User: The target is a flavoprotein from Opitutae.

Target sequence: MKILIVASSLNQESKSRQLADELELALKDKDDLEIDLLDLKEADLPLCDGGAAYEDERVIAAKEKVEAADGIVFASPIYVYNVNAAMKNFVELTGHSMKGKVAGFLCSAGGRMSYMSVMSLANSLMLDFRMFVLPRFVYVAAEDWEGSALKDEIKGRIGEFATSFQDFVGRMLD

Starting binder sequence: SDEPLSVESWIDLMERLRRRARELRSEEFTERLQRLNVLFFEFQAYKDLGSEAALALAEEYKEAYREAEEALERHR

Predicted structure:
Amino acid sequence: MKILIVASSLNQESKSRQLADELELALKDKDDLEIDLLDLKEADLPLCDGGAAYEDERVIAAKEKVEAADGIVFASPIYVYNVNAAMKNFVELTGHSMKGKVAGFLCSAGGRMSYMSVMSLANSLMLDFRMFVLPRFVYVAAEDWEGSALKDEIKGRIGEFATSFQDFVGRMLD
Amino acid sequence: SDEPLSVESWIDLMERLRRRARELRSEEFTERLQRLNVLFFEFQAYKDLGSEAALALAEEYKEAYREAEEALERHR
């Protein structure tokens, strides 16, 4: 079983990347699990143009990671009541490689009022790519941090997410 | 006595429907999978708001769940 974690923030001090790192830590203790991480800041993907961008070496490399994965976790900051533009662009470039796979979300936001903001991308994944999206997602607001560190209760929620996500991926592999 | 609104019950139903959709090459079961995923995700997202919309989603989801279970039984 292989899980790909996609961290979409382009910010050096990314809170959503910390959620991805905490998930990776929680998953390391699980048997028969390979974990890969794709940081979109480092991948430096071109914008999707509906044409030549699909043949870019960076896009091909990202698609190979998506194709190899059984489950994909989208770790994104919430900007303007949605995932960030880099995440949407990644899905535009690689979404055909996601078909029938399992998806989950880890989100960081300024406040709790944007709790529903994943619905747009989640609906696209379910309807365009027939992905199976784990309905429990982790949404972390500014108050869930102590300075630059996650509160222990949020680490606990990420651990519970890791268990549910791995179980769901395993059950959907048949 | 398991309620359809648990994530565990939903995962179990999704697994059963996917197996049958693949075995029968059935568009019906494929469509039921998509509908159940969308409805349950929307319910989970709205449930903590305590609104009439959340109650309506819960009822719509429970109906879709029951119909999917009945469809599985008809094709045993």
């Amino acid at each position: 079983m292989k899980i790909l974690i996609v961290a979409s923030s382009l910010n050096q001090e990314s809170k959503s990347r910390q959620l991805a790192d905490e998930l990776e830590l929680a998953l390391k203790d699980k048997d028969d699990l390979e974990i890969d991480l794709l940081d979109l800041k480092e991948a430096d993907l071109p914008l999707c143009d509906g044409g030549a961008a699909y043949e870019d070496e960076r896009v091909i490399a990202a698609k190979e990671k998506v194709e190899a994965a059984d489950g994909i976790v989208f770790a994104s900051p919430i900007y303007v009541y949605n995932v960030n533009a880099a995440m949407k662009n990644f899905v535009e470039l690689t979404g055909h490689s996601m078909k029938g796979k399992v998806a989950g979300f880890l989100c960081s936001a300024g406040g709790r009022m944007s709790y529903m903001s994943v619905m747009s991308l989640a609906n696209s994944l379910m309807l365009d790519f027939r992905m199976f999206v784990l309905p429990r997602f982790v949404y972390v607001a500014a108050e869930d941090w102590e300075g630059s560190a996650l509160k222990d209760e949020i680490k606990g929620r990420i651990g519970e997410f890791a268990t549910s996500f791995q179980d769901f991926v395993g059950r959907m592999l048949d | 006595s398991d309620e359809p609104l648990s994530v565990e019950s939903w995962i179990d139903l999704m697994e059963r429907l996917r197996r049958r959709a693949r075995e029968l090459r059935s568009e019906e079961f494929t469509e039921r999978l998509q509908r159940l995923n969308v409805l349950f995700f929307e319910f989970q997202a709205y449930k903590d708001l305590g609104s009439e919309a959340a109650l309506a989603l819960a009822e719509e989801y429970k109906e879709a769940y029951r119909e999917a279970e009945e469809a599985l039984e008809r094709h045993r």

Reply: All structures and binding effects here are predicted rather than measured, and may be mistaken.

User: If the binder changes from R to Q at position 19, does binding suffer?

Reply: No, predicted binding holds about steady. R19, on helix 1, only grazes the target's D174, and glutamine makes no lasting contact, so there seems little to lose. The starting design remains the current lead.

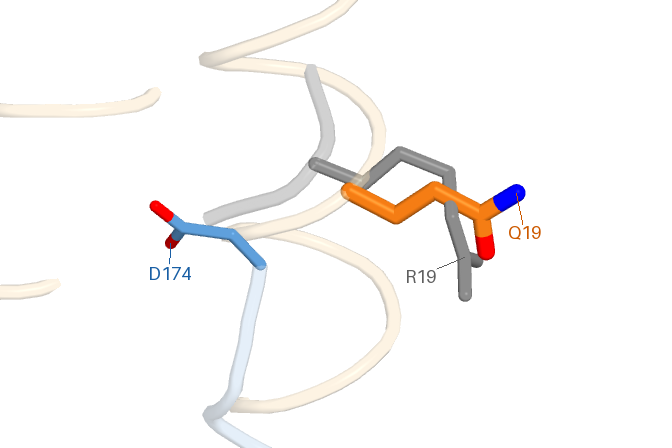
R to Q at position 19 beside target D174, with the old side chain gray, the new one orange and the target blue. In every panel, a dashed line is a polar contact in that particular model; a bond that most other predictions lack is treated as absent in the text.

User: Could M to L at position 14, with L to W at position 33, give a tighter hold?

Reply: No, a looser hold is predicted, and the candidate is dropped. The original residues meet the target's F132 from helices 1 and 2. Tryptophan may crowd that spot, but the candidate cannot be placed reliably on the target, and neither substitution can be blamed alone.

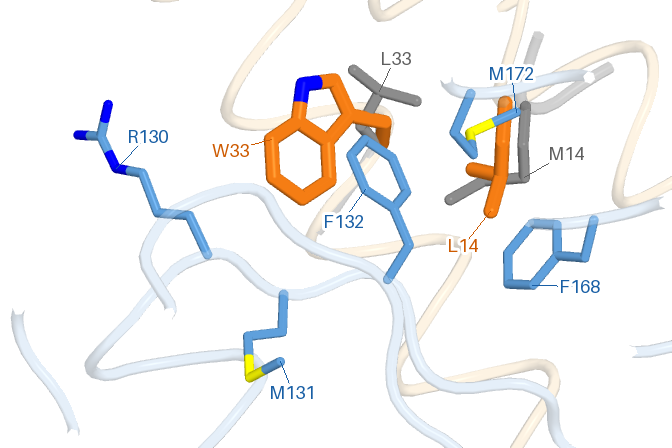
M to L at position 14 and L to W at position 33, near target F132, F168 and M172.

User: Is the candidate with A to V at position 45 worse at binding than the current lead?

Reply: No, it is predicted to be better and becomes the current lead. Alanine on helix 2 rests against the target's M116 and M119. Valine keeps both and reaches F137, probably filling this hydrophobic patch more fully. Elsewhere, binder T30 gains contact with target R130.

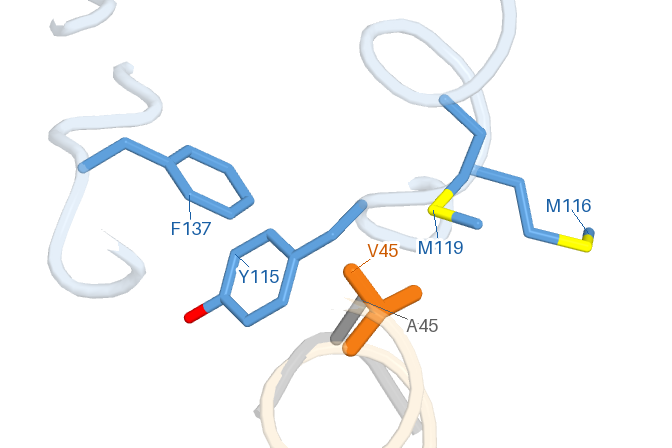
A to V at position 45, with target Y115, M116, M119 and F137.

User: How does Q to I at position 34 alter recognition of the target?

Reply: Predicted recognition is essentially unchanged, so the current lead stays. This helix 2 position trades a hydrogen bond to the target's M126 backbone for packing against R130, while binder D12 loses its salt bridge to target R171. The gains and losses may roughly cancel.

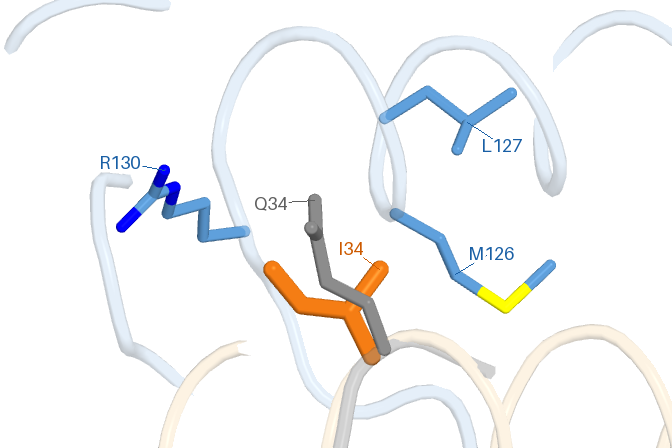
Q to I at position 34, with target M126, L127 and R130.

User: After R to W at position 22 and L to K at position 33, does the binder bind more or less avidly?

Reply: Far less avidly, the prediction suggests, and neither is kept. R22 on helix 1 forms a salt bridge with target D174, and L33 lies against target F132. The candidate has no dependable binding arrangement. Losing the charge pair or putting lysine's charge into a hydrophobic contact could each contribute.

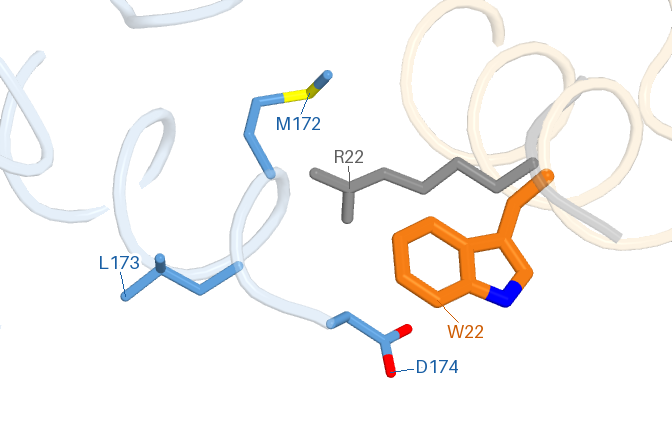
R to W at position 22, with target M172, L173 and D174.

User: Would R to H at position 18, with Q to V at position 44, be preferred over the current lead?

Reply: Yes, it is predicted to bind better, and both carry forward. On helix 1, histidine retains arginine's packing against target F132 and M172 and its hydrogen bond to the M172 backbone, but loses the one to the G100 backbone. On helix 2, valine touches target P135 as glutamine does. A nonpolar side chain may suit that proline better, though the contacts do not reveal which substitution helps.

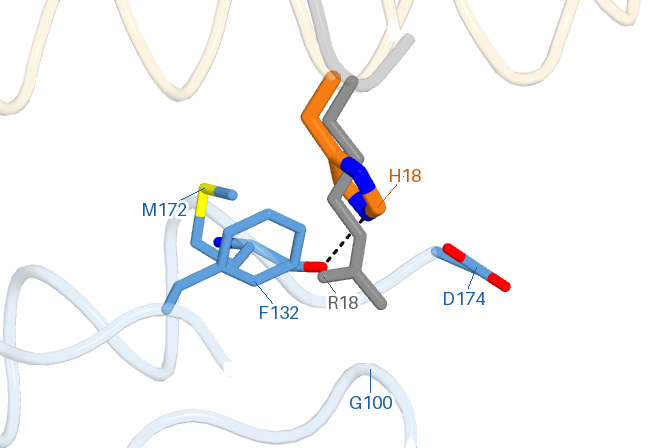
R to H at position 18, with target G100, F132, M172 and D174.

User: If E to A at position 59 is made, does binding suffer?

Reply: No, it is expected to hold steady. Neither side chain at this helix 3 position has a lasting contact with the target, which probably explains the indifference. The current lead keeps E59.

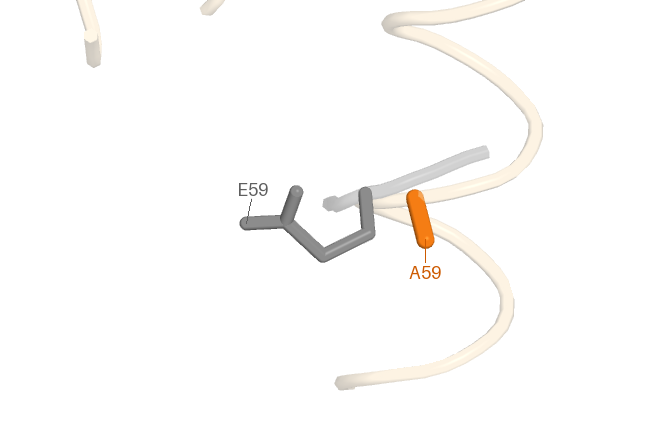
E to A at position 59, with no target residue near enough to draw.

User: Could V to F at position 38 tighten the binder's hold?

Reply: No, the modelled hold stays similar, and valine remains. From helix 2, valine touches target M126. Phenylalanine also reaches target M119, but binder Q34 loses its hydrogen bond to the M126 backbone, perhaps offsetting the extra packing.

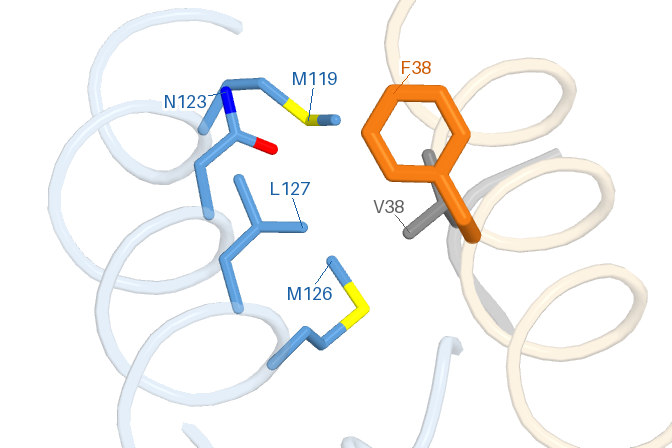
V to F at position 38, with target M119, N123, M126 and L127.

User: Is the candidate with E to K at position 15 worse at binding than the current lead?

Reply: Yes, it is predicted to be worse and is set aside. Glutamate on helix 1 packs against target R171 and forms a salt bridge with it. Lysine pairs with target D174 instead but still lies against R171, where the neighbouring positive charges may be unfavorable.

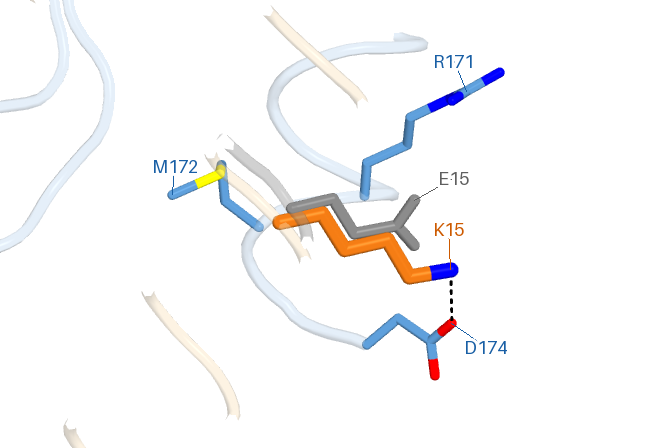
E to K at position 15, with target R171, M172 and D174.

User: How does V to I at position 38 affect recognition?

Reply: Computed recognition is about the same, so valine stays. Isoleucine keeps the contact with target M126 and adds L127. As with phenylalanine, extra hydrophobic bulk here seems tolerated but unrewarded.

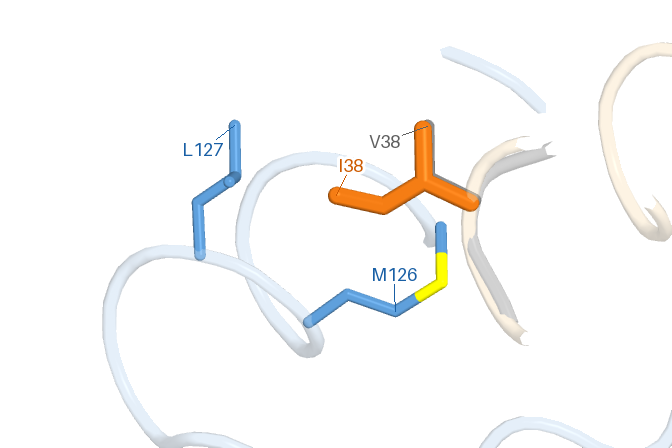
V to I at position 38, with target M126 and L127.

User: After L to A at position 49, is binding more or less avid?

Reply: More avid, by prediction, making this the current lead. Leucine on helix 2 only brushes target M116, whereas alanine settles against it, and binder D48 gains packing and a hydrogen bond with target Y115. The smaller side chain may let the helix sit closer. The gain comes despite binder E8 losing its salt bridge to target R136, and binder F41 its contact with target F137.

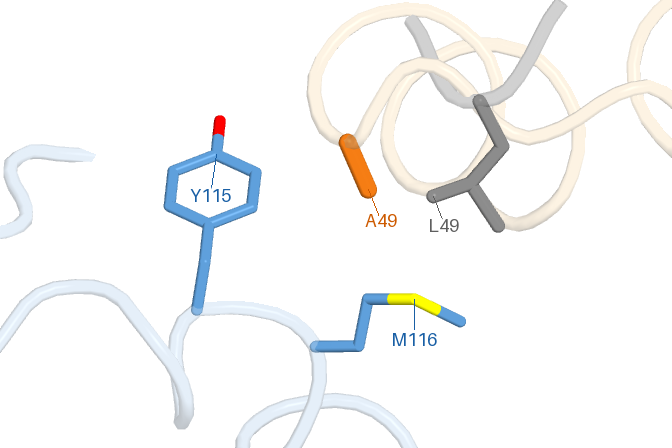
L to A at position 49 near target Y115 and M116, with the old binder laid onto the new pose.

User: Would F to M at position 41 be preferred for engaging the target?

Reply: No, neither version is predicted to bind better, and phenylalanine stays. Methionine on helix 2 keeps target M119, M126, V133 and P135 but gives up V118, A122 and L134. Binder E27 and T30 also lose their contacts with target R130, and binder D48 its hydrogen bond to target Y115. The contacts do not explain why this costs so little.

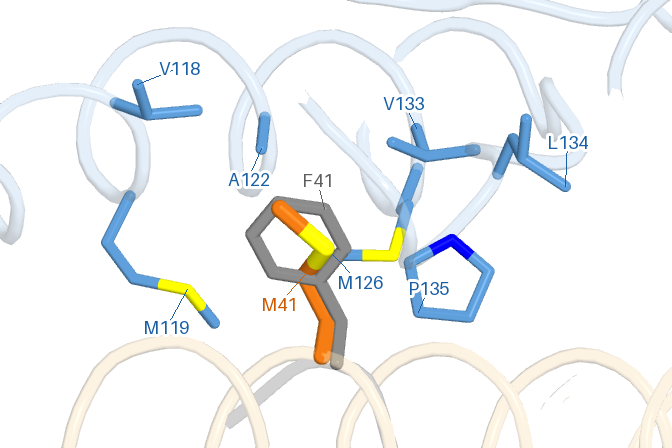
F to M at position 41, with target V118, M119, A122, M126 and V133 through P135.

User: With V to Y at position 45 and D to I at position 48, does binding suffer?

Reply: Yes, predicted binding suffers greatly, and both are discarded. Tyrosine keeps target M116 and M119 and hydrogen bonds to the M116 backbone, but loses F137. Isoleucine touches target Y115 and F137 but cannot make aspartate's hydrogen bond to Y115. Binder F41 also loses target L134. Crowding along helix 2 or the missing bond to Y115 might be responsible.

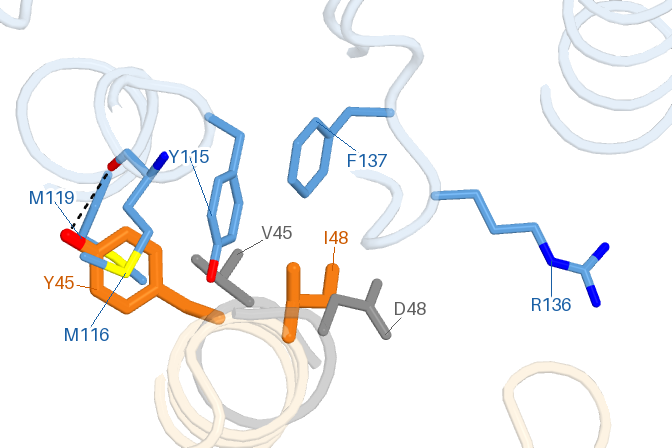
V to Y at position 45 and D to I at position 48, with target Y115, M116, M119 and F137.

User: Could L to M at position 33 give a tighter hold?

Reply: No, the computed hold is similar, so leucine stays. Methionine keeps target F132 and adds M172. Binder V7, E8 and M14 gain contacts with target P135, R136 and F168 respectively, while binder H18 loses F132. A flexible hydrophobic side chain appears to be an adequate stand-in.

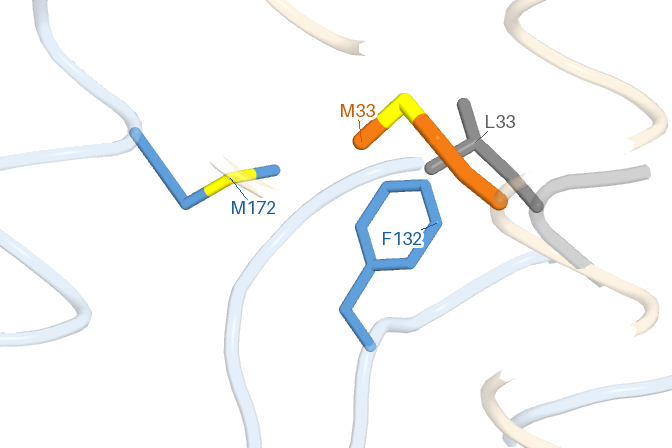
L to M at position 33, with target F132 and M172.

User: Is the candidate with Q to K at position 34 and N to Y at position 37 worse than the current lead?

Reply: Yes, its predicted binding is far worse, and it is dropped. On helix 2, Q34 hydrogen bonds to the target's M126 backbone and touches L127, while N37 bonds to the target's V133 backbone and nestles against M126 and F132. No convincing complex emerges for the candidate, so disruption of those bonds is only a possible cause.

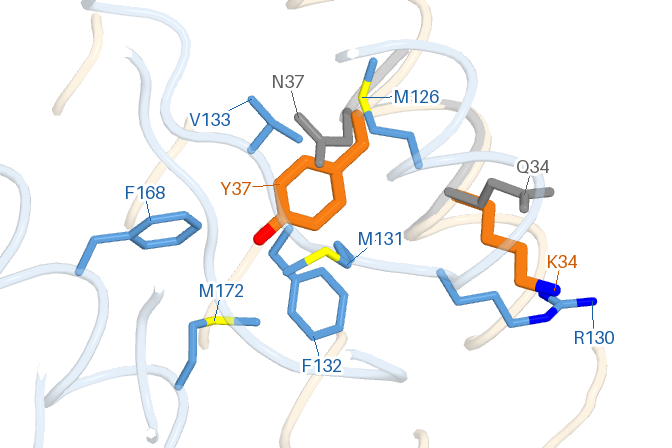
Q to K at position 34 and N to Y at position 37, laid onto the earlier pose near target M126, F132 and V133.

User: How does N to I at position 37 alone alter recognition?

Reply: Predicted recognition worsens sharply, and asparagine stays. The candidate's placement on the target is uncertain. Isoleucine is close to asparagine in size, but its side chain cannot hydrogen bond to the target's V133 backbone, suggesting that this bond anchors the interface.

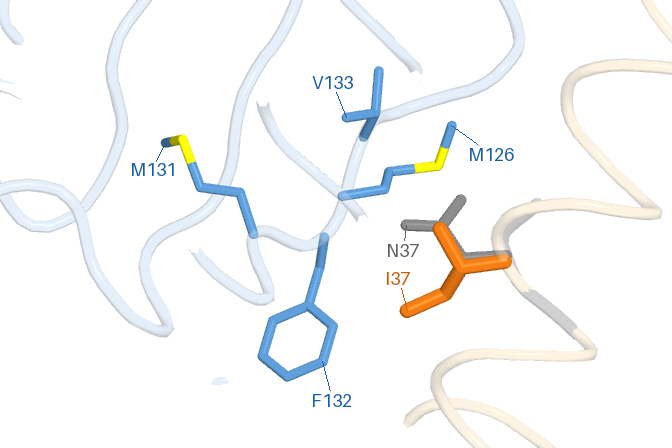
N to I at position 37, laid onto the earlier pose near target M126, M131, F132 and V133.

User: After E to Q at position 15 and S to D at position 51, does the binder bind more or less avidly?

Reply: More avidly, according to the prediction, and both join the current lead. Glutamine gives up the salt bridge to target R171 but stays against it, hydrogen bonding to its backbone and side chain and to D174. Binder D12 and R19 gain salt bridges to target R171 and D174 respectively. Position 51, in a loop, has no lasting contact before or after, so the polar network is a plausible explanation, though neither substitution is tested alone.

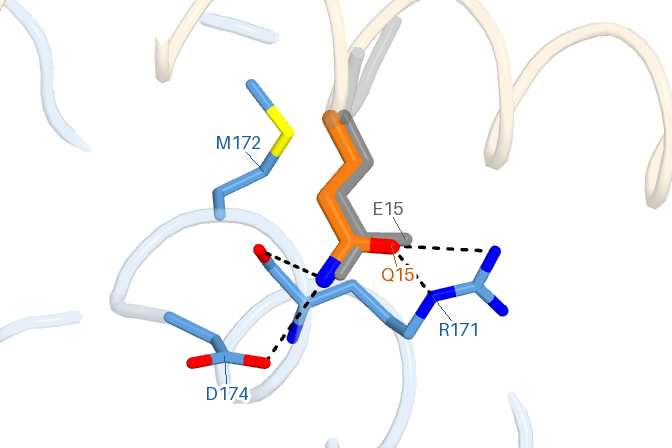
E to Q at position 15, with target R171, M172 and D174.

User: Would E to Q at position 8, with R to M at position 22, be preferred over the current lead?

Reply: No, the current lead is predicted to bind far better and stays. On helix 1, glutamine removes a like charge near target D167 and only skims D167 and R171. Methionine loses arginine's hydrogen bonds to the target's L173 and D174 backbone and finds no stable partner. Binder V45 gains target F137, but binder M14, D48 and A49 lose packing against target M172, Y115 and M116 respectively. These losses may outweigh any relief of repulsion.

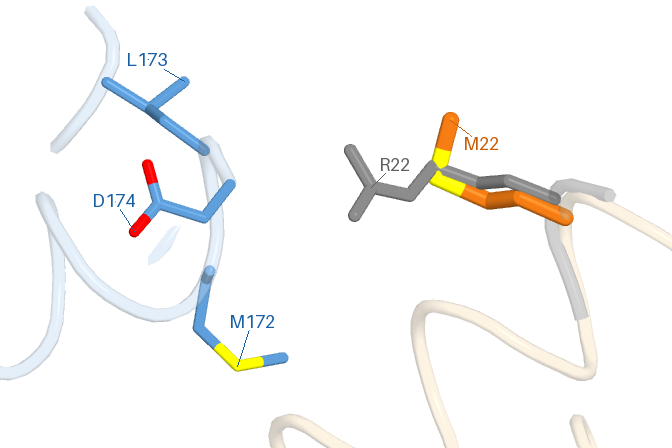
R to M at position 22, with target M172, L173 and D174.

User: Which design is best overall?

Reply: The current lead, whose predicted binding is far better than the starting design's. It carries E to Q at position 15, R to H at 18, Q to V at 44, A to V at 45, L to A at 49 and S to D at 51.

Final sequence: SDEPLSVESWIDLMQRLHRRARELRSEEFTERLQRLNVLFFEFVVYKDAGDEAALALAEEYKEAYREAEEALERHR

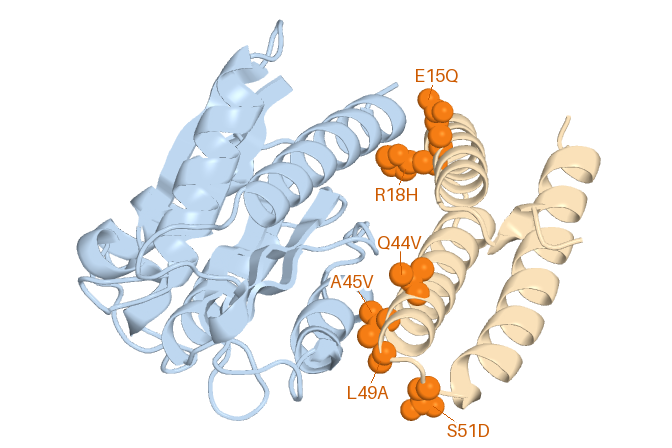
The final complex, with the target pale blue, the binder pale orange and side chains that differ from the start as orange spheres.

User: What does this target want from a binder?

Reply: The predictions favor a hydrophobic face with well-placed polar anchors. Binder W10, I11, M14 and L33 cover the target's F132, P135, F168 and M172. Along helix 2, they favor valine at 45 and alanine at 49 against target M116, and asparagine at 37 for the target's V133 backbone. Methionine serves about equally at 33 or 41, and extra bulk at 38 adds little.

Around that face, they favor binder Q15, H18 and R22 near target R171 through D174, V44 against target P135, and D48 by target Y115, although that evidence comes from paired substitutions. They disfavor lysine at 15 and isoleucine at 37 and, with less certainty about the cause, tryptophan or lysine at 33, tyrosine at 37 or 45, and hydrophobic replacements for binder R22 or D48.